Designing a nanobody against YtxJ

The target is YtxJ, a bacillithiol system protein from Bacillaceae, and the binder is a nanobody, a single antibody domain.

Target sequence: MSQQKIITVEEFETIAQEQQTFLIFKASTTCNISEDAFVEYNTYMSKNESLPSYYLYVQEARPLSNHIAEKYGVRHQSPQVLYVQNGEVTWNESHWRITVDSLTKHIG

Starting nanobody: QVQLVESGGGLVQAGGSLRLSCAASGSISSRSPKGWYRQAPGKQRELVAAIYTGGSTYYADSVKGRFTLSRDNAKNTVYLQMNSLKPEDTAVYYCNVYTGTDYWGQGTQVTVSS

The two are predicted to dock like this:
């Protein structure tokens, strides 16, 4: 429900200026692990609707994906989830380690 | 209490096969991602194969086509079938389960003689 697709750096910077706490999910359209991770991310979000959350597809939003990695100093991966609190990524995870359990343990 | 019980290691000639198994304790979900890492002397531990909650698998390039990971959710067990073994596969193999926290087995030695 709160998951919004983003494509551009401008969209993201507006979000980063307005939101103190939010979740970013980077998806890939070419990877079976990304499909499984996206299911896990959506399942987590269905139980945590008050958390602002944004997703992008790396293949269609490469400049945005690169910008996020540069801004927070976190190496790009896909699939990848990044938890932003007060301008910093306080937890991130990638690939097969993106699960409802890991999201719950580290975010709540 | 979390426990991982590994078995199946040993000494084998090059070209041979071994099957590793790792049974996770009942306090770990059968759906938790599970996998195998290995560490050769003087090298860093590396991911060999993993199976994700949804059943997707990952294999390191060095083992693709030779190793097969499978799981039995009823037994909370993951298996690594290792075929066409090479001397460079010689390492201590560690079972890993990830619940948001990493749990490791004791390690099992695999030695492949030429």
């Amino acid at each position: 429900m709160s998951q919004q697709k983003i494509i551009t750096v401008e969209e993201f910077e507006t979000i980063a200026q307005e939101q103190q706490t939010f979740l970013i999910f980077k998806a890939s359209t070419t990877c079976n692990i990304s499909e499984d991770a996206f299911v896990e991310y959506n399942t987590y979000m269905s139980k945590n609707e008050s958390l602002p959350s944004y997703y992008l597809y790396v293949q269609e939003a490469r400049p945005l994906s690169n910008h996020i990695a540069e801004k927070y100093g976190v190496r790009h991966q896909s699939p990848q989830v990044l938890y932003v609190q007060n301008g910093e990524v306080t937890w991130n995870e990638s690939h097969w380690r993106i699960t409802v359990d890991s999201l719950t343990k580290h975010i709540g | 209490q979390v426990q991982l019980v590994e078995s199946g290691g040993g000494l084998v000639q090059a070209g041979g096969s071994l099957r590793l198994s790792c049974a996770a304790s009942g306090s770990i979900s059968s759906r938790s991602p599970k996998g195998w890492y290995r560490q050769a002397p003087g090298k860093q531990r590396e991911l060999v194969a993993a199976i994700y909650t949804g059943g997707s698998t990952y294999y390191a390039d060095s083992v693709k086509g030779r190793f097969t990971l499978s799981r039995d959710n009823a037994k909370n067990t993951v298996y690594l079938q290792m075929n066409s073994l090479k001397p460079e596969d010689t390492a201590v193999y560690y079972c890993n389960v990830y619940t948001g926290t990493d749990y490791w087995g004791q390690g099992t030695q695999v030695t492949v003689s030429s």

Residues are numbered sequentially along each chain, not by an antibody scheme. The site on YtxJ includes a helical stretch bearing Ile33, Asp36 and Glu40, a loop bearing Trp96, Arg97 and Thr99, and a further helix running through Asp101, Lys105 and His106. The nanobody meets it with its three binding loops, CDR1 to CDR3, and part of its framework.

All structures and binding effects here are computed, not measured. Each step alters the working design, meaning the best nanobody so far, and is compared with it.

Problem 1. In the binder's CDR2, Gly54 only grazes target Asp36, and Thr57 only grazes target Ile33. What does G54R+T57S do?

Solution. The pair is predicted to boost binding and enters the working design. Arg54 lies against target Asp36 and Val39 and forms a salt bridge with the aspartate. Ser57 makes no lasting contact, and binder Ser56 loses its backbone hydrogen bond to Asp36. A positive charge beside an acidic residue is the likely benefit, although this step does not separate the two substitutions.

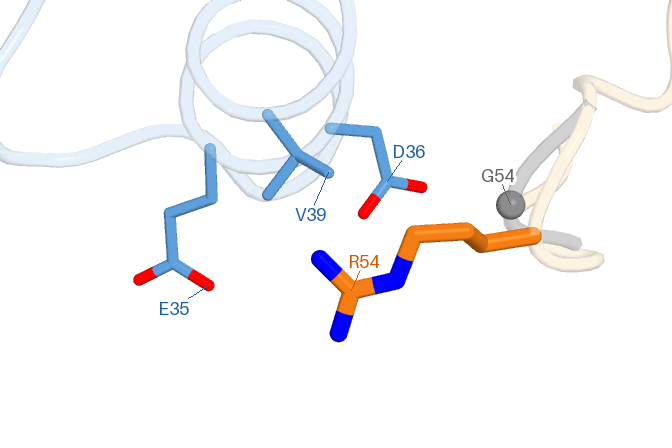
G54R with target Glu35, Asp36 and Val39, showing the old side chain in gray, the new one in orange and target residues in blue. Dashes in these pictures mark polar contacts in a single prediction; the description keeps to bonds found in a majority of the models.

Problem 2. Binder Ser56, in CDR2, hydrogen-bonds to target Asp36. What follows from S56T?

Solution. Predicted binding gets a boost, and the substitution is kept. Thr56 preserves the hydrogen bond, while binder Tyr58 gains contact with target Ile33 and binder Arg54 leaves target Val39. The added methyl group may help settle the loop without sacrificing the hydroxyl.

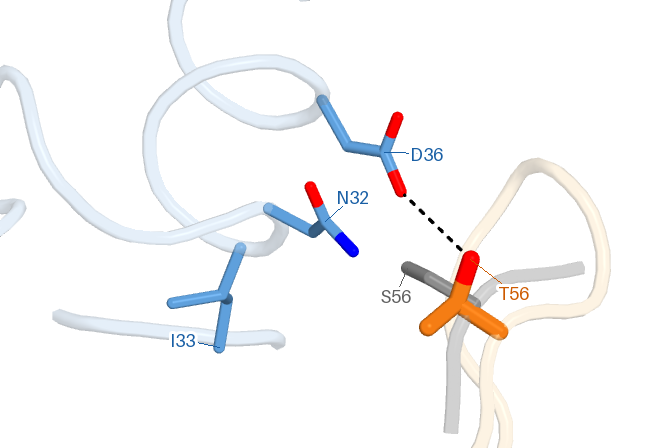
S56T with target Asn32, Ile33 and Asp36.

Problem 3. The backbone of binder Gly100, in CDR3, hydrogen-bonds to target His106. How does G100Q fare?

Solution. It is predicted to diminish binding, so glycine stays. Gln100 rests against target Asp101 and Lys105, and its backbone bonds to Lys105 instead of His106. Binder Thr101 loses its own hydrogen bond to Lys105, though Arg54 regains target Val39. Making room for a side chain probably pulls CDR3 out of a better arrangement.

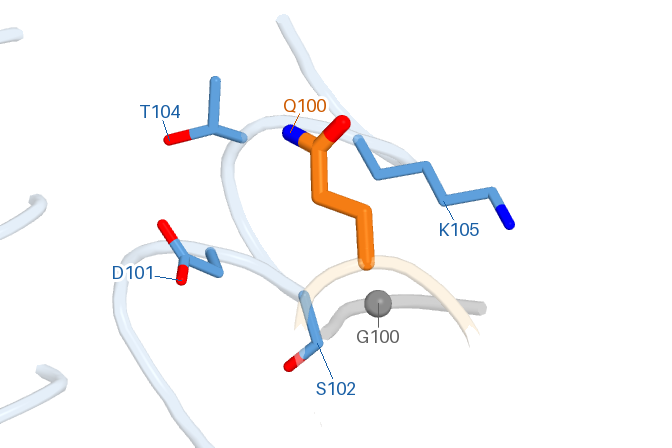
G100Q with target Asp101, Ser102, Thr104 and Lys105.

Problem 4. Binder Arg54 lies against target Asp36 and forms a salt bridge with it. What is the effect of R54K?

Solution. Predicted binding is about the same, and the working design retains arginine. Lys54 only brushes target Asp36 and Val39. Since the salt bridge disappears at no clear cost, a positive charge near this acidic patch may matter more than an exact pairing.

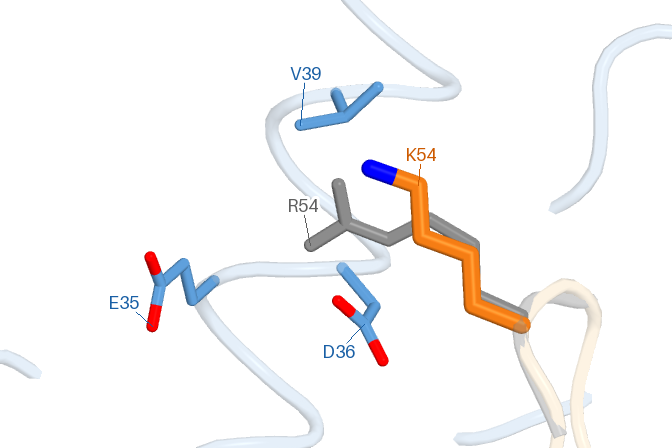
R54K with target Glu35, Asp36 and Val39.

Problem 5. Binder Asp102, in CDR3, forms a salt bridge with target Arg97. What happens with D102S?

Solution. The substitution is predicted to diminish binding greatly and is dropped. The nanobody can no longer be placed reliably, so its new contacts are unknown. Neutral serine cannot replace the charge pair, which suggests that this bridge anchors CDR3.

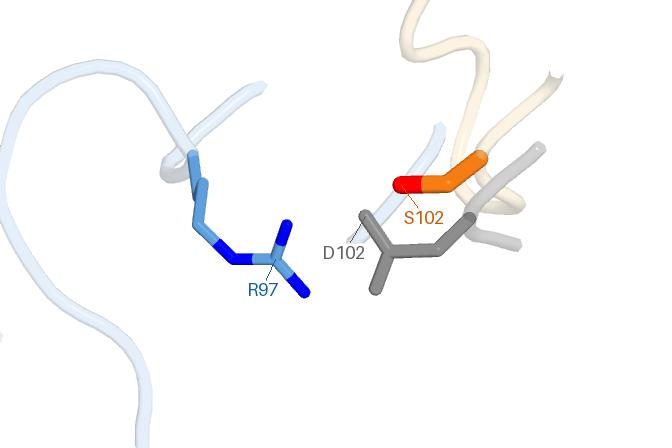
D102S with target Arg97.

Problem 6. Binder Tyr58, in CDR2, leans on target Ile33. What does Y58M do?

Solution. It leaves predicted binding essentially unchanged, and tyrosine stays. Met58 touches target Ile33 and Trp96, and binder Thr56 also reaches Ile33. A flexible nonpolar chain seems to serve this hydrophobic patch about as well as the ring, and the extra contacts bring no evident gain.

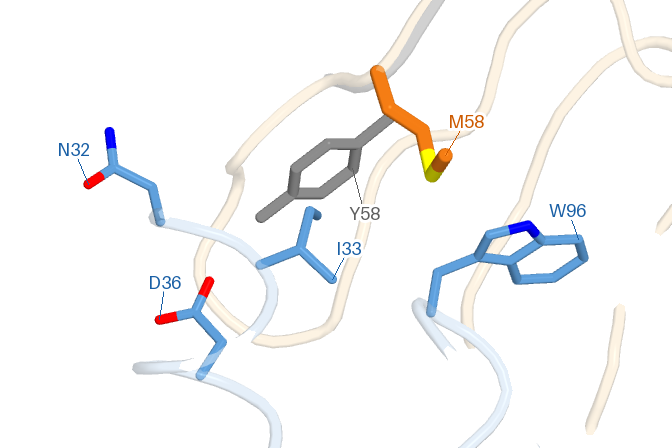
Y58M with target Asn32, Ile33, Asp36 and Trp96.

Problem 7. Binder Arg54 pairs with target Asp36, and binder Tyr58 contacts target Ile33. How does R54G+Y58F compare?

Solution. Together they are predicted to diminish binding sharply, and neither is kept. Gly54 hardly reaches Asp36, Phe58 has no stable target contact, and the binder's framework Tyr37 loses target Trp96. Removing the positive charge is a plausible cause, in line with steps 1 and 4, but removing the tyrosine hydroxyl may contribute too.

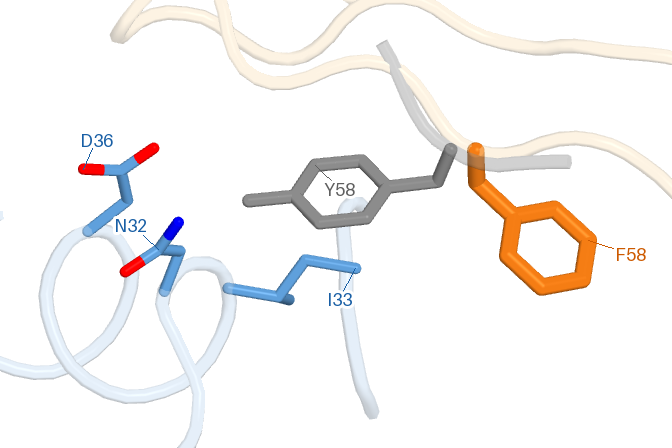
Y58F with target Asn32, Ile33 and Asp36.

Problem 8. Binder Tyr52, in CDR2, touches target Ile33, Asp36, Ala37, Trp96 and Ile98, and hydrogen-bonds to the Ile98 backbone. What comes of Y52E?

Solution. Predicted binding is greatly diminished, so the working design stands. Glu52 still touches Trp96 but puts a negative charge close to Asp36, and binder Thr56 loses its hydrogen bond to that aspartate. Repulsion between the two carboxylates is the likely explanation.

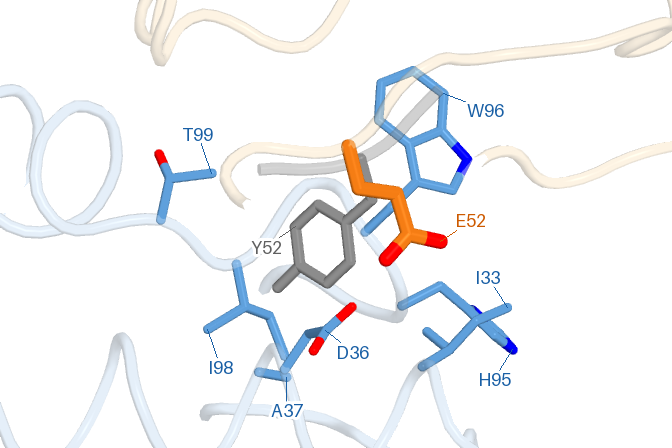
Y52E with target residues including Ile33, Asp36, Trp96 and Ile98.

Problem 9. Binder Thr99, in CDR3, makes only glancing contact with target Asp101. What does T99I do?

Solution. It is predicted to diminish binding by a wide margin and is discarded. Ile99 is just as marginal at the interface, but binder Thr101 loses its hydrogen bond to target Lys105. The threonine hydroxyl may help shape the loop, though the contacts do not fully explain so large an effect.

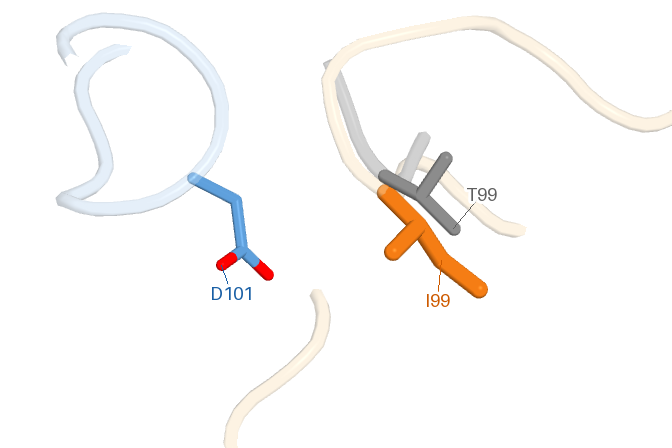
T99I with target Asp101.

Problem 10. Binder Thr53, in CDR2, sits against target Glu40 and Thr99. How does T53P fare?

Solution. Proline is predicted to diminish binding severely and is not adopted. Pro53 scarcely meets Glu40. Binder Tyr52 loses its packing against target Ile98 and binder Thr101 its bond to target Lys105, although Arg54 regains target Val39. Proline lacks both a hydroxyl and a backbone amide hydrogen, and its rigid ring may distort the loop.

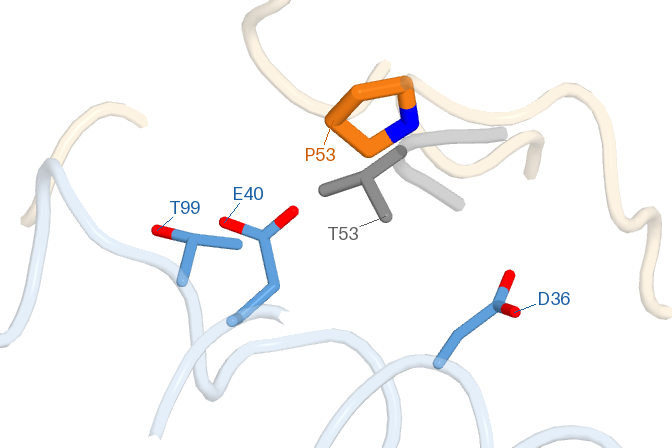
T53P with target Asp36, Glu40 and Thr99.

Problem 11. Binder Thr53 still contacts target Glu40 and Thr99. What about T53K?

Solution. Predicted binding diminishes steeply, and threonine remains. No dependable model of the complex emerges. Although lysine could in principle pair with Glu40, its long chain may not fit where the compact threonine does.

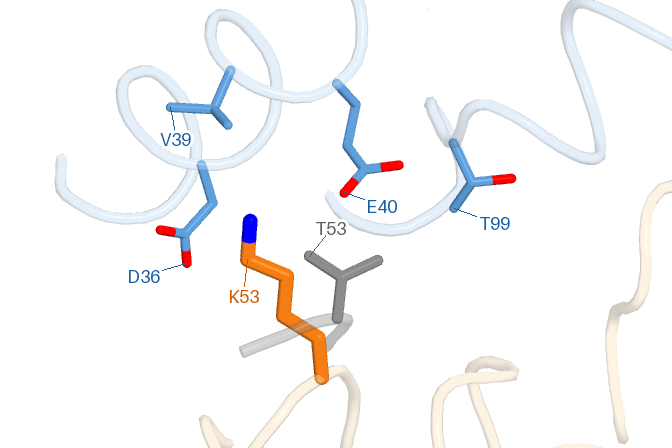
T53K with target Asp36, Val39, Glu40 and Thr99.

Problem 12. Binder Tyr52 spans target Ile33, Asp36, Ala37, Trp96 and Ile98, with a hydrogen bond to the Ile98 backbone. What comes of Y52S?

Solution. Serine is predicted to boost binding and joins the working design. Ser52 touches Asp36 and hydrogen-bonds to it. Binder Thr56 gains contact with target Asn32 and Ile33, while binder Tyr37 loses target Trp96. The small side chain probably lets CDR2 settle closer to the helix, and unlike glutamate it offers Asp36 a hydrogen-bond donor. A residue with many contacts is not necessarily the best occupant of its position.

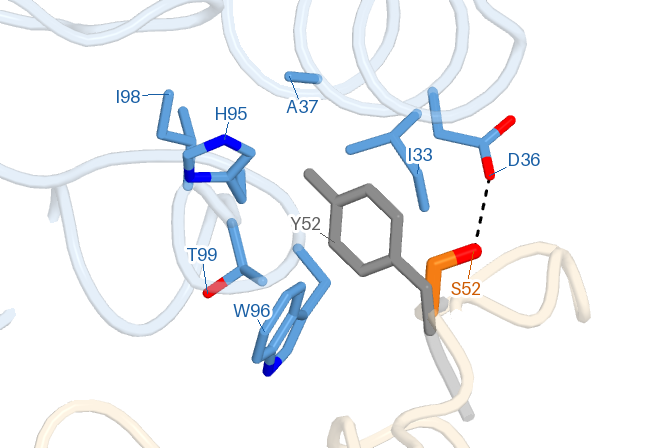
Y52S with target residues including Ile33, Asp36, Trp96 and Ile98.

Problem 13. Binder Ser52 hydrogen-bonds to target Asp36, while binder Arg54 forms a salt bridge with it and touches target Val39. What does S52Y+R54S do?

Solution. The combination is predicted to diminish binding greatly and is set aside. Tyr52 now contacts only target Trp96, and Ser54 hydrogen-bonds to Asp36. Binder Thr53 loses a hydrogen bond to target Glu40, and binder Thr56 leaves target Asn32 and Ile33. Restored bulk and lost charge probably both count, but their shares are unclear.

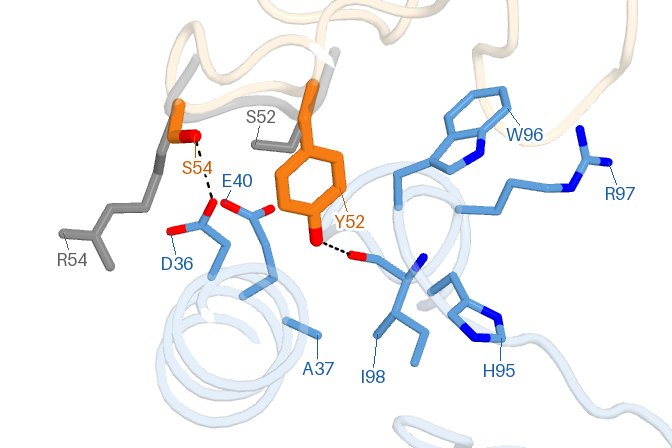
S52Y+R54S with target residues including Asp36, Glu40 and Trp96.

Problem 14. Binder Ser32, in CDR1, lightly brushes target Asp101. What is the effect of S32K?

Solution. Predicted binding diminishes, so serine stays. Lys32 forms a salt bridge with Asp101, but binder Pro33 loses target Trp96 and binder Thr53 loses target Thr99. The new charge pair apparently fails to repay the disturbed packing.

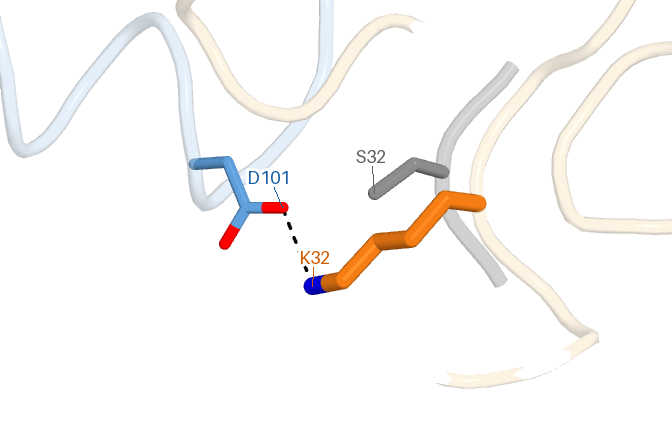
S32K with target Asp101.

Problem 15. Binder Pro33, in CDR1, nestles against target Trp96 and Thr99, and binder Ser52 hydrogen-bonds to target Asp36. How does P33A+S52N compare?

Solution. This pair is predicted to diminish binding heavily and is not carried forward. The modelled complex is too uncertain to show contacts. Alanine may loosen CDR1 and asparagine may crowd Asp36, but neither can be singled out.

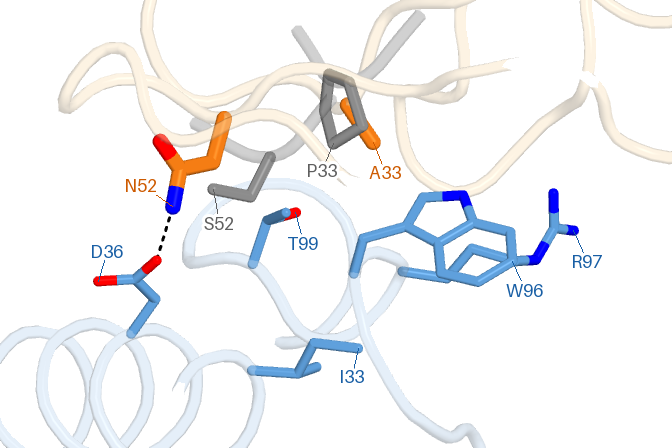
P33A+S52N with target Ile33, Asp36, Trp96, Arg97 and Thr99.

Problem 16. With binder Pro33 against target Trp96 and Thr99, what does P33W do?

Solution. Tryptophan greatly diminishes predicted binding, and proline is retained. Again the nanobody has no trustworthy placement. The large ring system probably overfills a spot that suits compact, rigid proline.

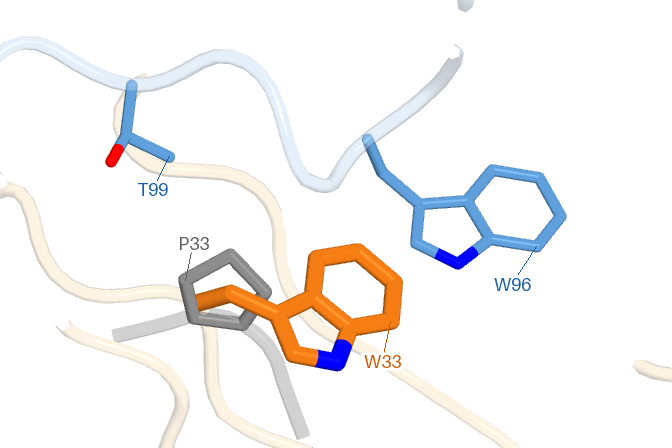
P33W with target Trp96 and Thr99.

The best design overall is the one from step 12, carrying Y52S+G54R+S56T+T57S. It is predicted to bind far better than the starting nanobody, and its interface is modelled with confidence.

Final nanobody: QVQLVESGGGLVQAGGSLRLSCAASGSISSRSPKGWYRQAPGKQRELVAAISTRGTSYYADSVKGRFTLSRDNAKNTVYLQMNSLKPEDTAVYYCNVYTGTDYWGQGTQVTVSS

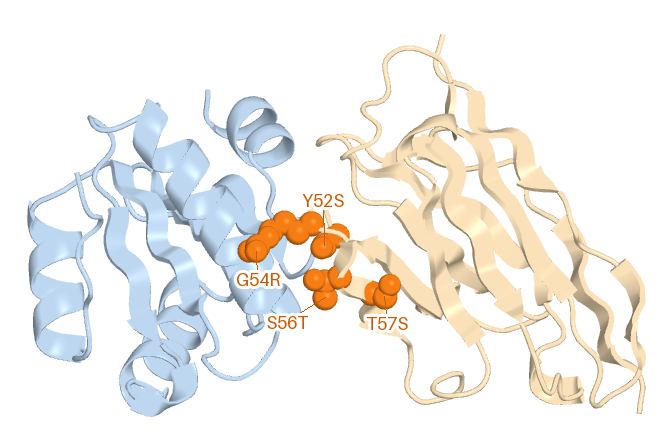
The whole final complex, with the target pale blue, the binder pale orange and the side chains that differ from the start as orange spheres.

The predictions favor a CDR2 that surrounds target Asp36 with small hydroxyl residues and a positive charge: serine at binder position 52, threonine at 56, and arginine or lysine at 54. Binder Thr53 suits target Glu40 and Thr99. The hydrophobic patch at target Ile33 and Trp96 takes tyrosine or methionine at binder position 58, with binder Pro33, Leu47 and Ala50 also covering Trp96.

In CDR3, the predictions favor keeping Asp102 opposite target Arg97, Gly100 bonded through its backbone to target His106, and threonine at binder position 99. Binder Tyr98 hydrogen-bonds to target Glu93 and lies against target Arg97 and Ser102, though like Leu47 and Ala50 it is never varied.

On the binder, they argue against a negative charge at 52, proline or lysine at 53, great bulk at 33, and losing the charge at 102 or, probably, 54. They also disfavor lysine at 32, isoleucine at 99 and glutamine at 100, each of which costs a neighboring residue an existing contact.